The target was a transcriptional regulator of the Lrp/AsnC family from Aggregatibacter actinomycetemcomitans, or possibly one domain of it.

Target sequence: VRFIQVFADSIIPNFYVVYFLYWKDQHALHPKKLNCNLLVYVQGTFFEEDPELKERFIFEVKLIPQITECHLMAGSYDFILKMWVSDLEEFNSIKNKYLTKDIGIKTLKSEVSLKTVKSTTELPL

The site comprised a loop bearing Phe47, Glu48 and Asp50, a helical stretch from Glu52 to Glu60, and a patch around Asp102. The binder was a 115-residue nanobody, numbered sequentially rather than by an antibody scheme.

Starting sequence: QVQLQESGGGLVQAGGSLRLSCAASGSIYDTSNITWYRQAPGKQREWVATMYKGGIKTYASSVEGRFTLSRDNAKNTVYLQMNSLKPEDTAVYYCNLFRKEKSYWGQGTQVTVSS

Predicted complex (target, then binder):
Amino acid sequence: VRFIQVFADSIIPNFYVVYFLYWKDQHALHPKKLNCNLLVYVQGTFFEEDPELKERFIFEVKLIPQITECHLMAGSYDFILKMWVSDLEEFNSIKNKYLTKDIGIKTLKSEVSLKTVKSTTELPL
Amino acid sequence: QVQLQESGGGLVQAGGSLRLSCAASGSIYDTSNITWYRQAPGKQREWVATMYKGGIKTYASSVEGRFTLSRDNAKNTVYLQMNSLKPEDTAVYYCNLFRKEKSYWGQGTQVTVSS
Repeated sequence: VRFIQVFADSIIPNFYVVYFLYWKDQHALHPKKLNCNLLVYVQGTFFEEDPELKERFIFEVKLIPQITECHLMAGSYDFILKMWVSDLEEFNSIKNKYLTKDIGIKTLKSEVSLKTVKSTTELPL
Repeated sequence: QVQLQESGGGLVQAGGSLRLSCAASGSIYDTSNITWYRQAPGKQREWVATMYKGGIKTYASSVEGRFTLSRDNAKNTVYLQMNSLKPEDTAVYYCNLFRKEKSYWGQGTQVTVSS
């Protein structure tokens, strides 16, 4: 599908408008249908303590469907992401294309989950 | 509304230099991070460099050492000095800023580097 036909004469950034909309149209909503076999946690830092930089980061992260959780952190890192991808090639593609210095990211540290020992949305009473 | 205007593109031989300008209309330019992107025909848009409002300058590895950002706050203008240009640098160059959940883009300036 050619997204440009809808916005044919617009110079629209392909980072999140063209590819995100196209990408959503291609994937029906189940992780197994998306071949999401690899869980990666990503921690990172920002270049500056700037609320507008954080707003851009938050906006861009929300557009990446492989990122299923994002938290701003207090401590030695500024944020943590939970990512589901099909393989390391997909992970590196997303990292190199979207998790870059233009959205404020200074450093990244990625760690692949070897085994999920417990995962629940239920909070303790 | 912020409007951005790129200028300074053109045709240049490999090894040459160009200086691109990104001028803003409006009053918010000195409080925003300014980013340069480029897009060659048939390719995805590529990040080139970012000037943070705090003065930090960052560059893609493909251009580091050859491209230099600078800023003239009085003119609301960010410059991209491009030296040692290669045919691979041929693209339309865009400047961008992001503010209050909205991206603002210029119309782009063509840079063509002949071998």

All structures were modeled, and every statement about binding was a computed prediction, not a measurement. Each step mutated the baseline, the best design up to that point.

## Step 1: Gly54 and Ile56

The mutations p.Gly54Ser and p.Ile56Leu altered CDR2 of the starting design, which could not be placed reliably on the target. Relative to that baseline, the pair was predicted to bind far better and was kept. Ser54 hydrogen-bonded to target Glu48, and Leu56 rested against target Phe47 and Glu48. Together they probably anchored CDR2 on the loop.

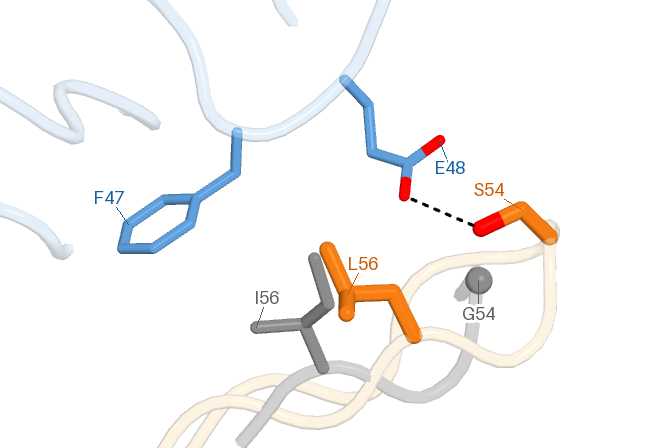
Mutations p.Gly54Ser and p.Ile56Leu near target Phe47 and Glu48, with old side chains gray, new ones orange and target residues blue. Throughout, dashed lines are the polar contacts of just the one model drawn; only those that persist from model to model count as bonds in the text.

## Step 2: Thr31 and Tyr52

Next came p.Thr31Tyr in CDR1 and p.Tyr52Lys in CDR2. The threonine had grazed target Glu52, while the tyrosine had covered target Phe47, Glu48 and Leu53. In predicted binding, the baseline held a large advantage. The variant had no dependable placement, plausibly because lysine could not replace a ring against hydrophobic side chains.

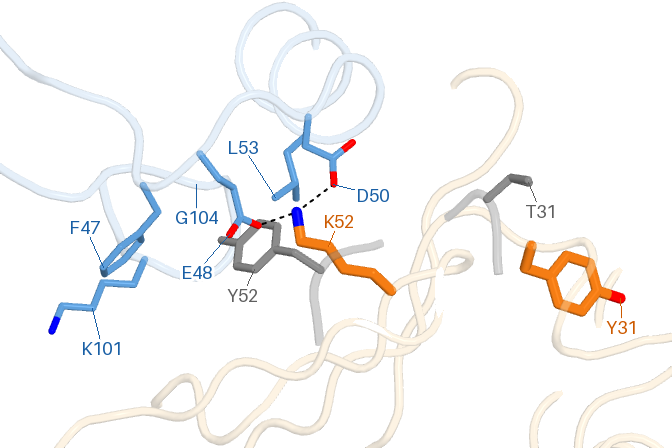
Mutations p.Thr31Tyr and p.Tyr52Lys, with target Phe47, Glu48 and Leu53.

## Step 3: Leu56

Alone, p.Leu56Lys replaced the CDR2 leucine lying against target Phe47 and Glu48. Were it adopted, the target was expected to be held more weakly, so leucine stayed. The lysine found no lasting partner, the binder shifted, and its Glu101 left target Phe59. Nonpolar packing seemed more useful here than positive charge.

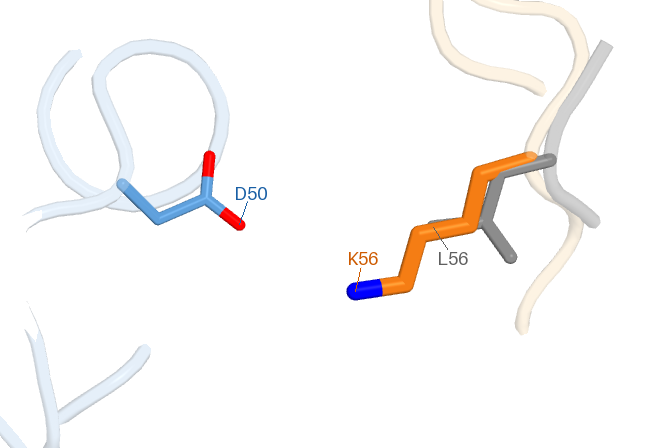
Mutation p.Leu56Lys with target Asp50, the old binder overlaid on the new pose.

## Step 4: Thr31 and Phe98

This step paired p.Thr31Ile, at the fringe of target Glu52, with p.Phe98Pro, which removed a CDR3 ring from target Glu55, Arg56 and Phe59. The pair greatly weakened the modeled interaction and was dropped. No convincing complex emerged. Proline may have both sacrificed helix packing and distorted CDR3.

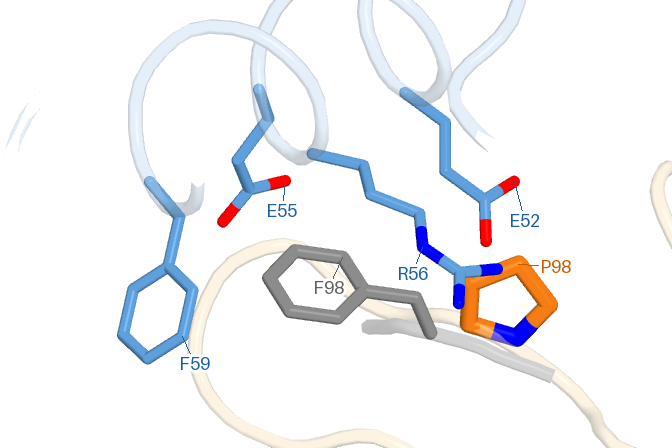
Mutation p.Phe98Pro overlaid on the earlier pose, with target Glu55, Arg56 and Phe59.

## Step 5: Ser32

In CDR1, p.Ser32Thr added a methyl group to a residue hydrogen-bonded to target Glu52. The binder ended up with about the same predicted affinity, and serine was retained. Threonine made the same bond, presumably because it preserved the hydroxyl.

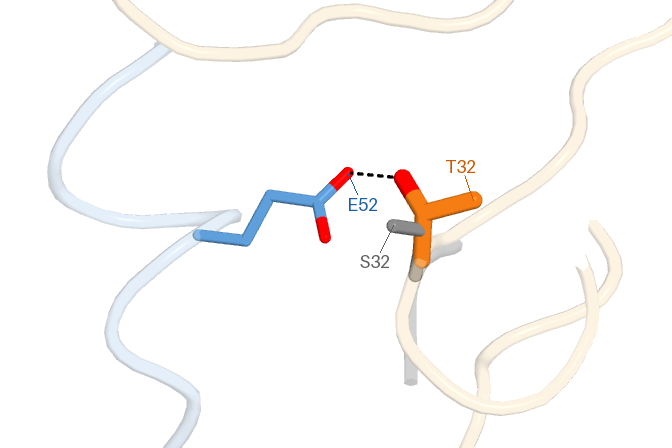
Mutation p.Ser32Thr beside target Glu52.

## Step 6: Ser103

The mutation p.Ser103Tyr enlarged a CDR3 residue that had only brushed target Arg56. It made for a far better predicted binder and joined the baseline. Tyr103 hydrogen-bonded to target Arg56 and Glu60 and lay against Arg56 and Phe59. A ring tipped with a hydroxyl apparently suited this mixed surface, outweighing hydrogen bonds lost from binder Asn96 to target Arg56 and, through backbone, from binder Glu101 to target Glu55.

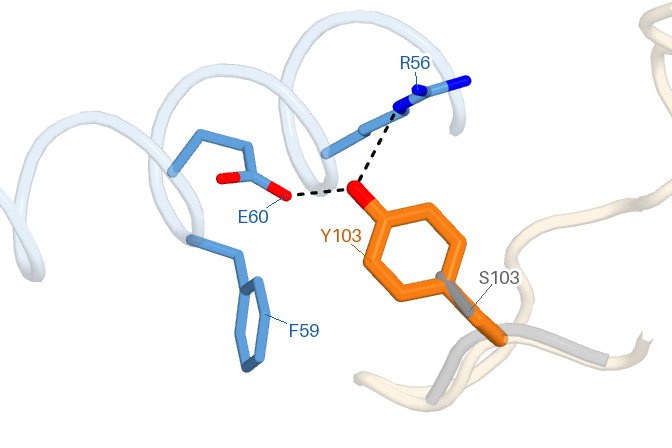
Mutation p.Ser103Tyr with target Arg56, Phe59 and Glu60.

## Step 7: Tyr52 and Lys53

In CDR2, p.Tyr52Gln removed the ring from target Phe47, Glu48 and Leu53, while p.Lys53Arg replaced a lysine salt-bridged to target Asp50 and Glu52. Relative to the baseline, the variant was predicted to bind far worse and was discarded. Its position was uncertain. Since arginine preserved the charge, the missing ring was the likelier cause.

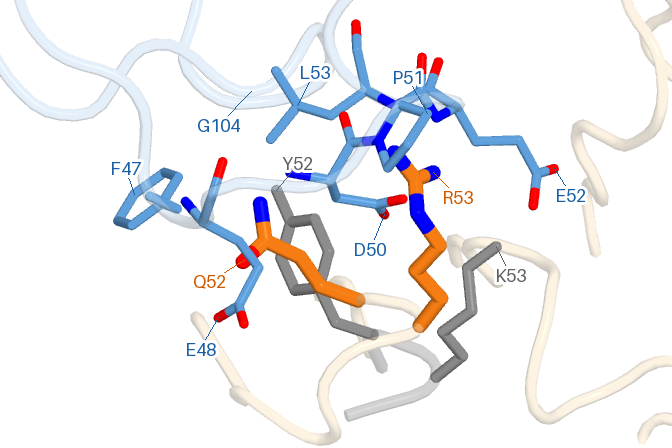
Mutations p.Tyr52Gln and p.Lys53Arg overlaid on the earlier pose, with target Phe47, Glu48, Asp50, Glu52 and Leu53.

## Step 8: Lys53 and Phe98

Here p.Lys53Val removed the charge facing target Asp50 and Glu52, and p.Phe98Tyr added a hydroxyl to the ring on target Glu55, Arg56 and Phe59. The computed advantage lay heavily with the baseline. Without a reliable complex, either lost salt bridges or a poorly accommodated hydroxyl could have been responsible.

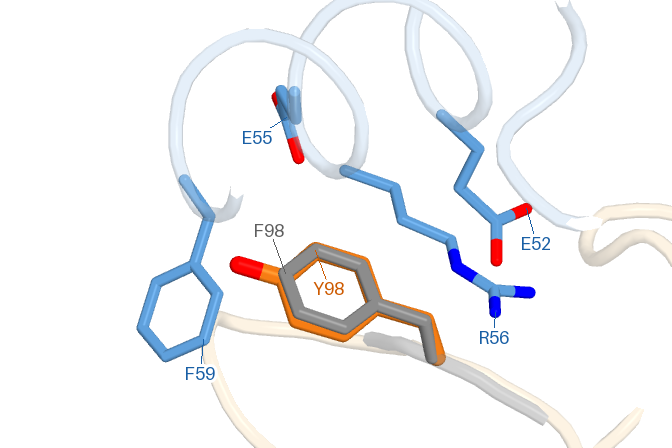
Mutation p.Phe98Tyr overlaid on the earlier pose, with target Glu55, Arg56 and Phe59.

## Step 9: Asn33 and Arg99

The mutation p.Asn33Phe replaced a CDR1 residue hydrogen-bonded to target Asp50, and p.Arg99Lys changed a CDR3 residue skimming target Glu52. With both adopted, a weaker hold was expected, so neither was kept. Lys99 remained peripheral. Phe33 pressed against target Leu53 and Arg56, and binder Ser32 gained contacts with target Asp50 and Glu52, but binder Lys53 lost its salt bridges. The gains apparently did not repay the polar losses.

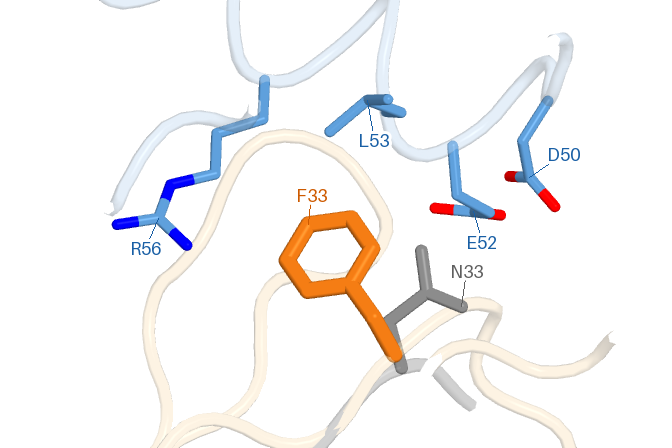
Mutation p.Asn33Phe with target Asp50, Glu52, Leu53 and Arg56.

## Step 10: Thr31 and Ser32

CDR1 received p.Thr31Lys and p.Ser32Arg. In this baseline, Thr31 had no persistent contact and Ser32 scarcely reached target Glu52. The pair strengthened the modeled interaction and was carried forward. Arg32 formed a salt bridge with target Glu52, which binder Lys53 relinquished, while Lys31 remained free. The new bridge, or extra positive charge near an acidic surface, may have helped.

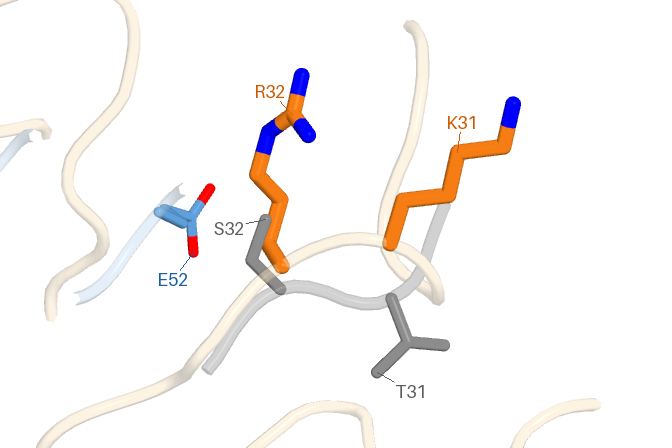
Mutations p.Thr31Lys and p.Ser32Arg with target Glu52.

## Step 11: Arg32 and Tyr103

The mutations p.Arg32Asp and p.Tyr103Asp replaced the partner of target Glu52 and the tyrosine spanning target Arg56, Phe59 and Glu60. The binder ended up with far worse predicted binding, and the baseline stood. Asp32 made no stable contact. Asp103 formed a salt bridge with target Arg56 but sat near target Glu60, and framework Tyr37 lost its hydrogen bond to that arginine. Repulsion and lost packing probably both contributed.

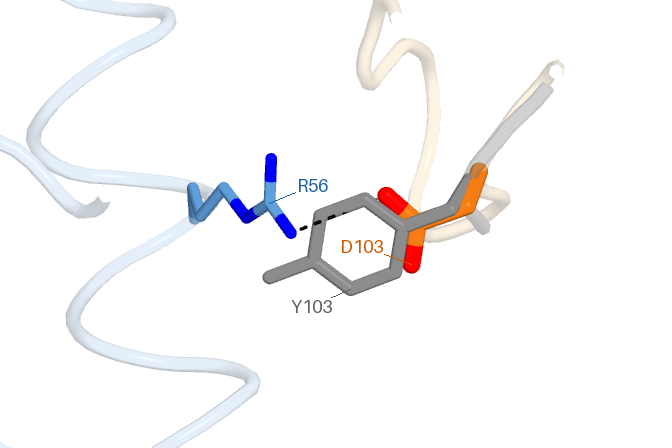
Mutation p.Tyr103Asp with target Arg56, the old binder overlaid on the new pose.

## Step 12: Leu56 and Glu101

This step combined p.Leu56Arg, against target Phe47 and Glu48, with p.Glu101Tyr, where CDR3 touched target Phe59. They made for a worse predicted binder and were set aside. The arginine kept the packing and added a salt bridge to target Glu48, while the tyrosine lay on target Glu55 instead. Binder Asn33 lost its backbone hydrogen bond to target Glu52, which may have helped cancel the gains.

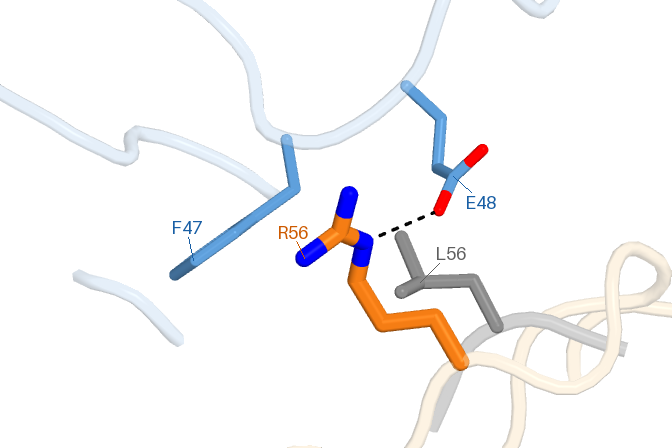
Mutation p.Leu56Arg with target Phe47 and Glu48.

## Step 13: Lys31 and Tyr52

The mutation p.Lys31Arg changed an unengaged CDR1 residue, and p.Tyr52Ser shortened the side chain covering target Phe47, Glu48 and Leu53. Relative to the baseline, predicted binding was far worse, and both were dropped. Arg31 stayed free and Ser52 hydrogen-bonded to target Glu48, but the binder moved and its Asn33 lost the backbone bond to target Glu52. Again, the ring appeared hard to replace.

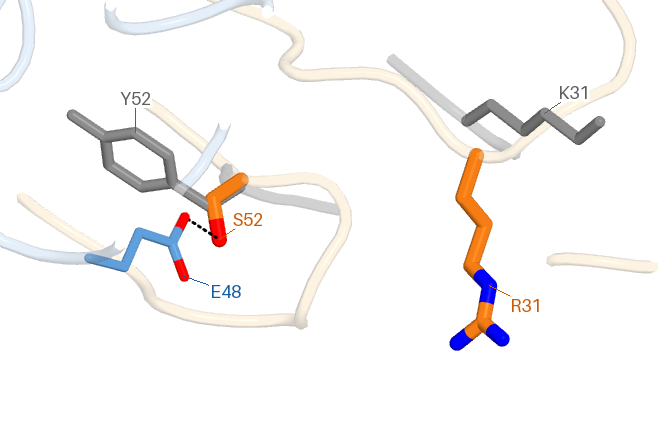
Mutations p.Lys31Arg and p.Tyr52Ser with target Glu48, the old binder overlaid on the new pose.

## Step 14: Phe98 and Tyr103

In CDR3, p.Phe98Met and p.Tyr103Leu replaced the rings around target Arg56 and Phe59. Computed binding strongly favored the baseline. Both replacements preserved their packing partners, but leucine could not hydrogen-bond to target Arg56 and Glu60. Binder Glu101 also traded target Phe59 for a backbone bond to target Glu55. Hydrophobicity alone seemed insufficient.

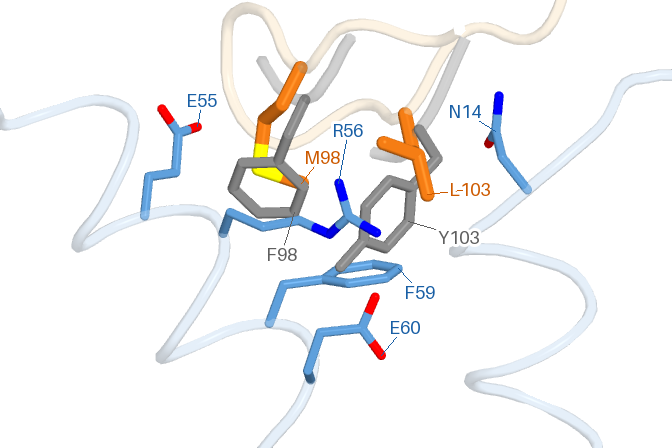
Mutations p.Phe98Met and p.Tyr103Leu with target Glu55, Arg56, Phe59 and Glu60, the old binder overlaid on the new pose.

## Step 15: Lys100

The mutation p.Lys100Asp reversed the charge of a CDR3 residue with no regular partner. Were it adopted, the target was expected to be held about as tightly, and lysine stayed. Aspartate was equally unengaged, which probably explained the tolerance.

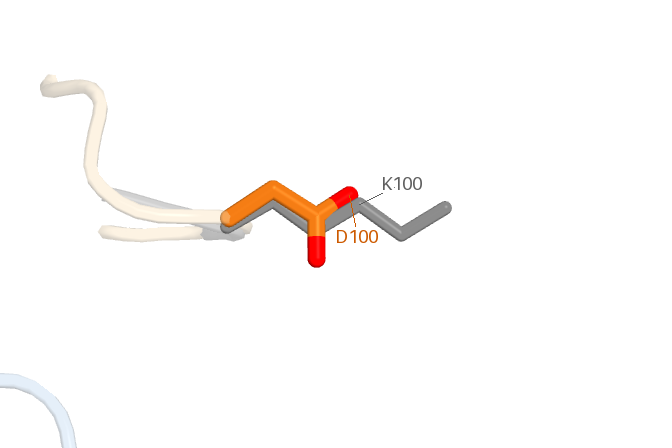
Mutation p.Lys100Asp, with no target residue close enough to draw.

## Step 16: Asn33 and Glu101

The mutations p.Asn33Tyr and p.Glu101Trp replaced the asparagine bonded to target Asp50 and Glu52 and the glutamate against target Phe59. They greatly weakened the predicted interaction and were rejected. Tyr33 contacted target Glu52, Leu53 and Arg56, and Trp101 covered target Glu55, Ile58 and Phe59. Although binder Lys53 regained its bridge to target Glu52, the asparagine's bonds vanished and binder Leu56 left target Glu48. Added bulk may have disturbed the fit.

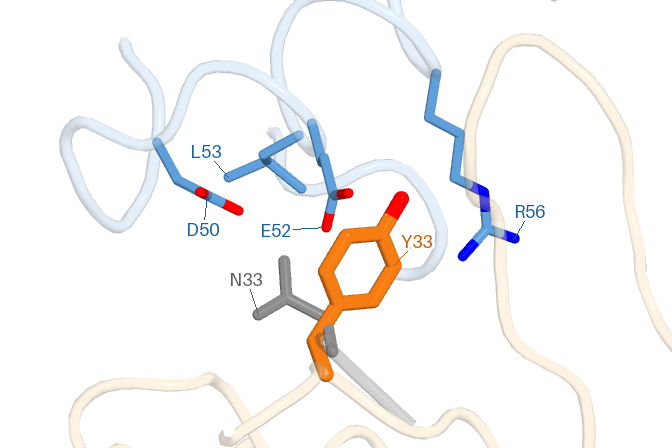
Mutation p.Asn33Tyr with target Asp50, Glu52, Leu53 and Arg56, the old binder overlaid on the new pose.

## What the predictions favored

The best design carried p.Thr31Lys, p.Ser32Arg, p.Gly54Ser, p.Ile56Leu and p.Ser103Tyr. Its interface was confidently modeled, and it was predicted to bind far better than the start.

Final sequence: QVQLQESGGGLVQAGGSLRLSCAASGSIYDKRNITWYRQAPGKQREWVATMYKSGLKTYASSVEGRFTLSRDNAKNTVYLQMNSLKPEDTAVYYCNLFRKEKYYWGQGTQVTVSS

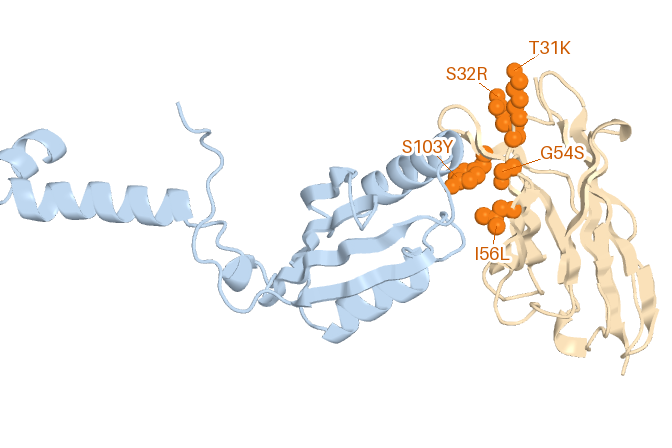
The final complex, with the target pale blue, the binder pale orange and side chains differing from the start as orange spheres.

On the target helix, the predictions favored aromatic binder residues: Phe98 for packing and Tyr103 for both packing and hydrogen bonds, the only gain traced to a single mutation. Around target Phe47 and Glu48, they favored the binder's aromatic Tyr52, nonpolar Leu56 and small, polar Ser54. Target Asp50 and Glu52 were best matched by the binder's positive Arg32 and Lys53 and compact, hydrogen-bonding Asn33. Framework Tyr37, Trp47 and Thr58 also made contact but were never varied.

The predictions disfavored positive charge at binder position 56, bulky rings at 33 and 101, acids at 32 and 103, and loss of the rings at 52, 98 and 103, although most of this evidence came from paired mutations.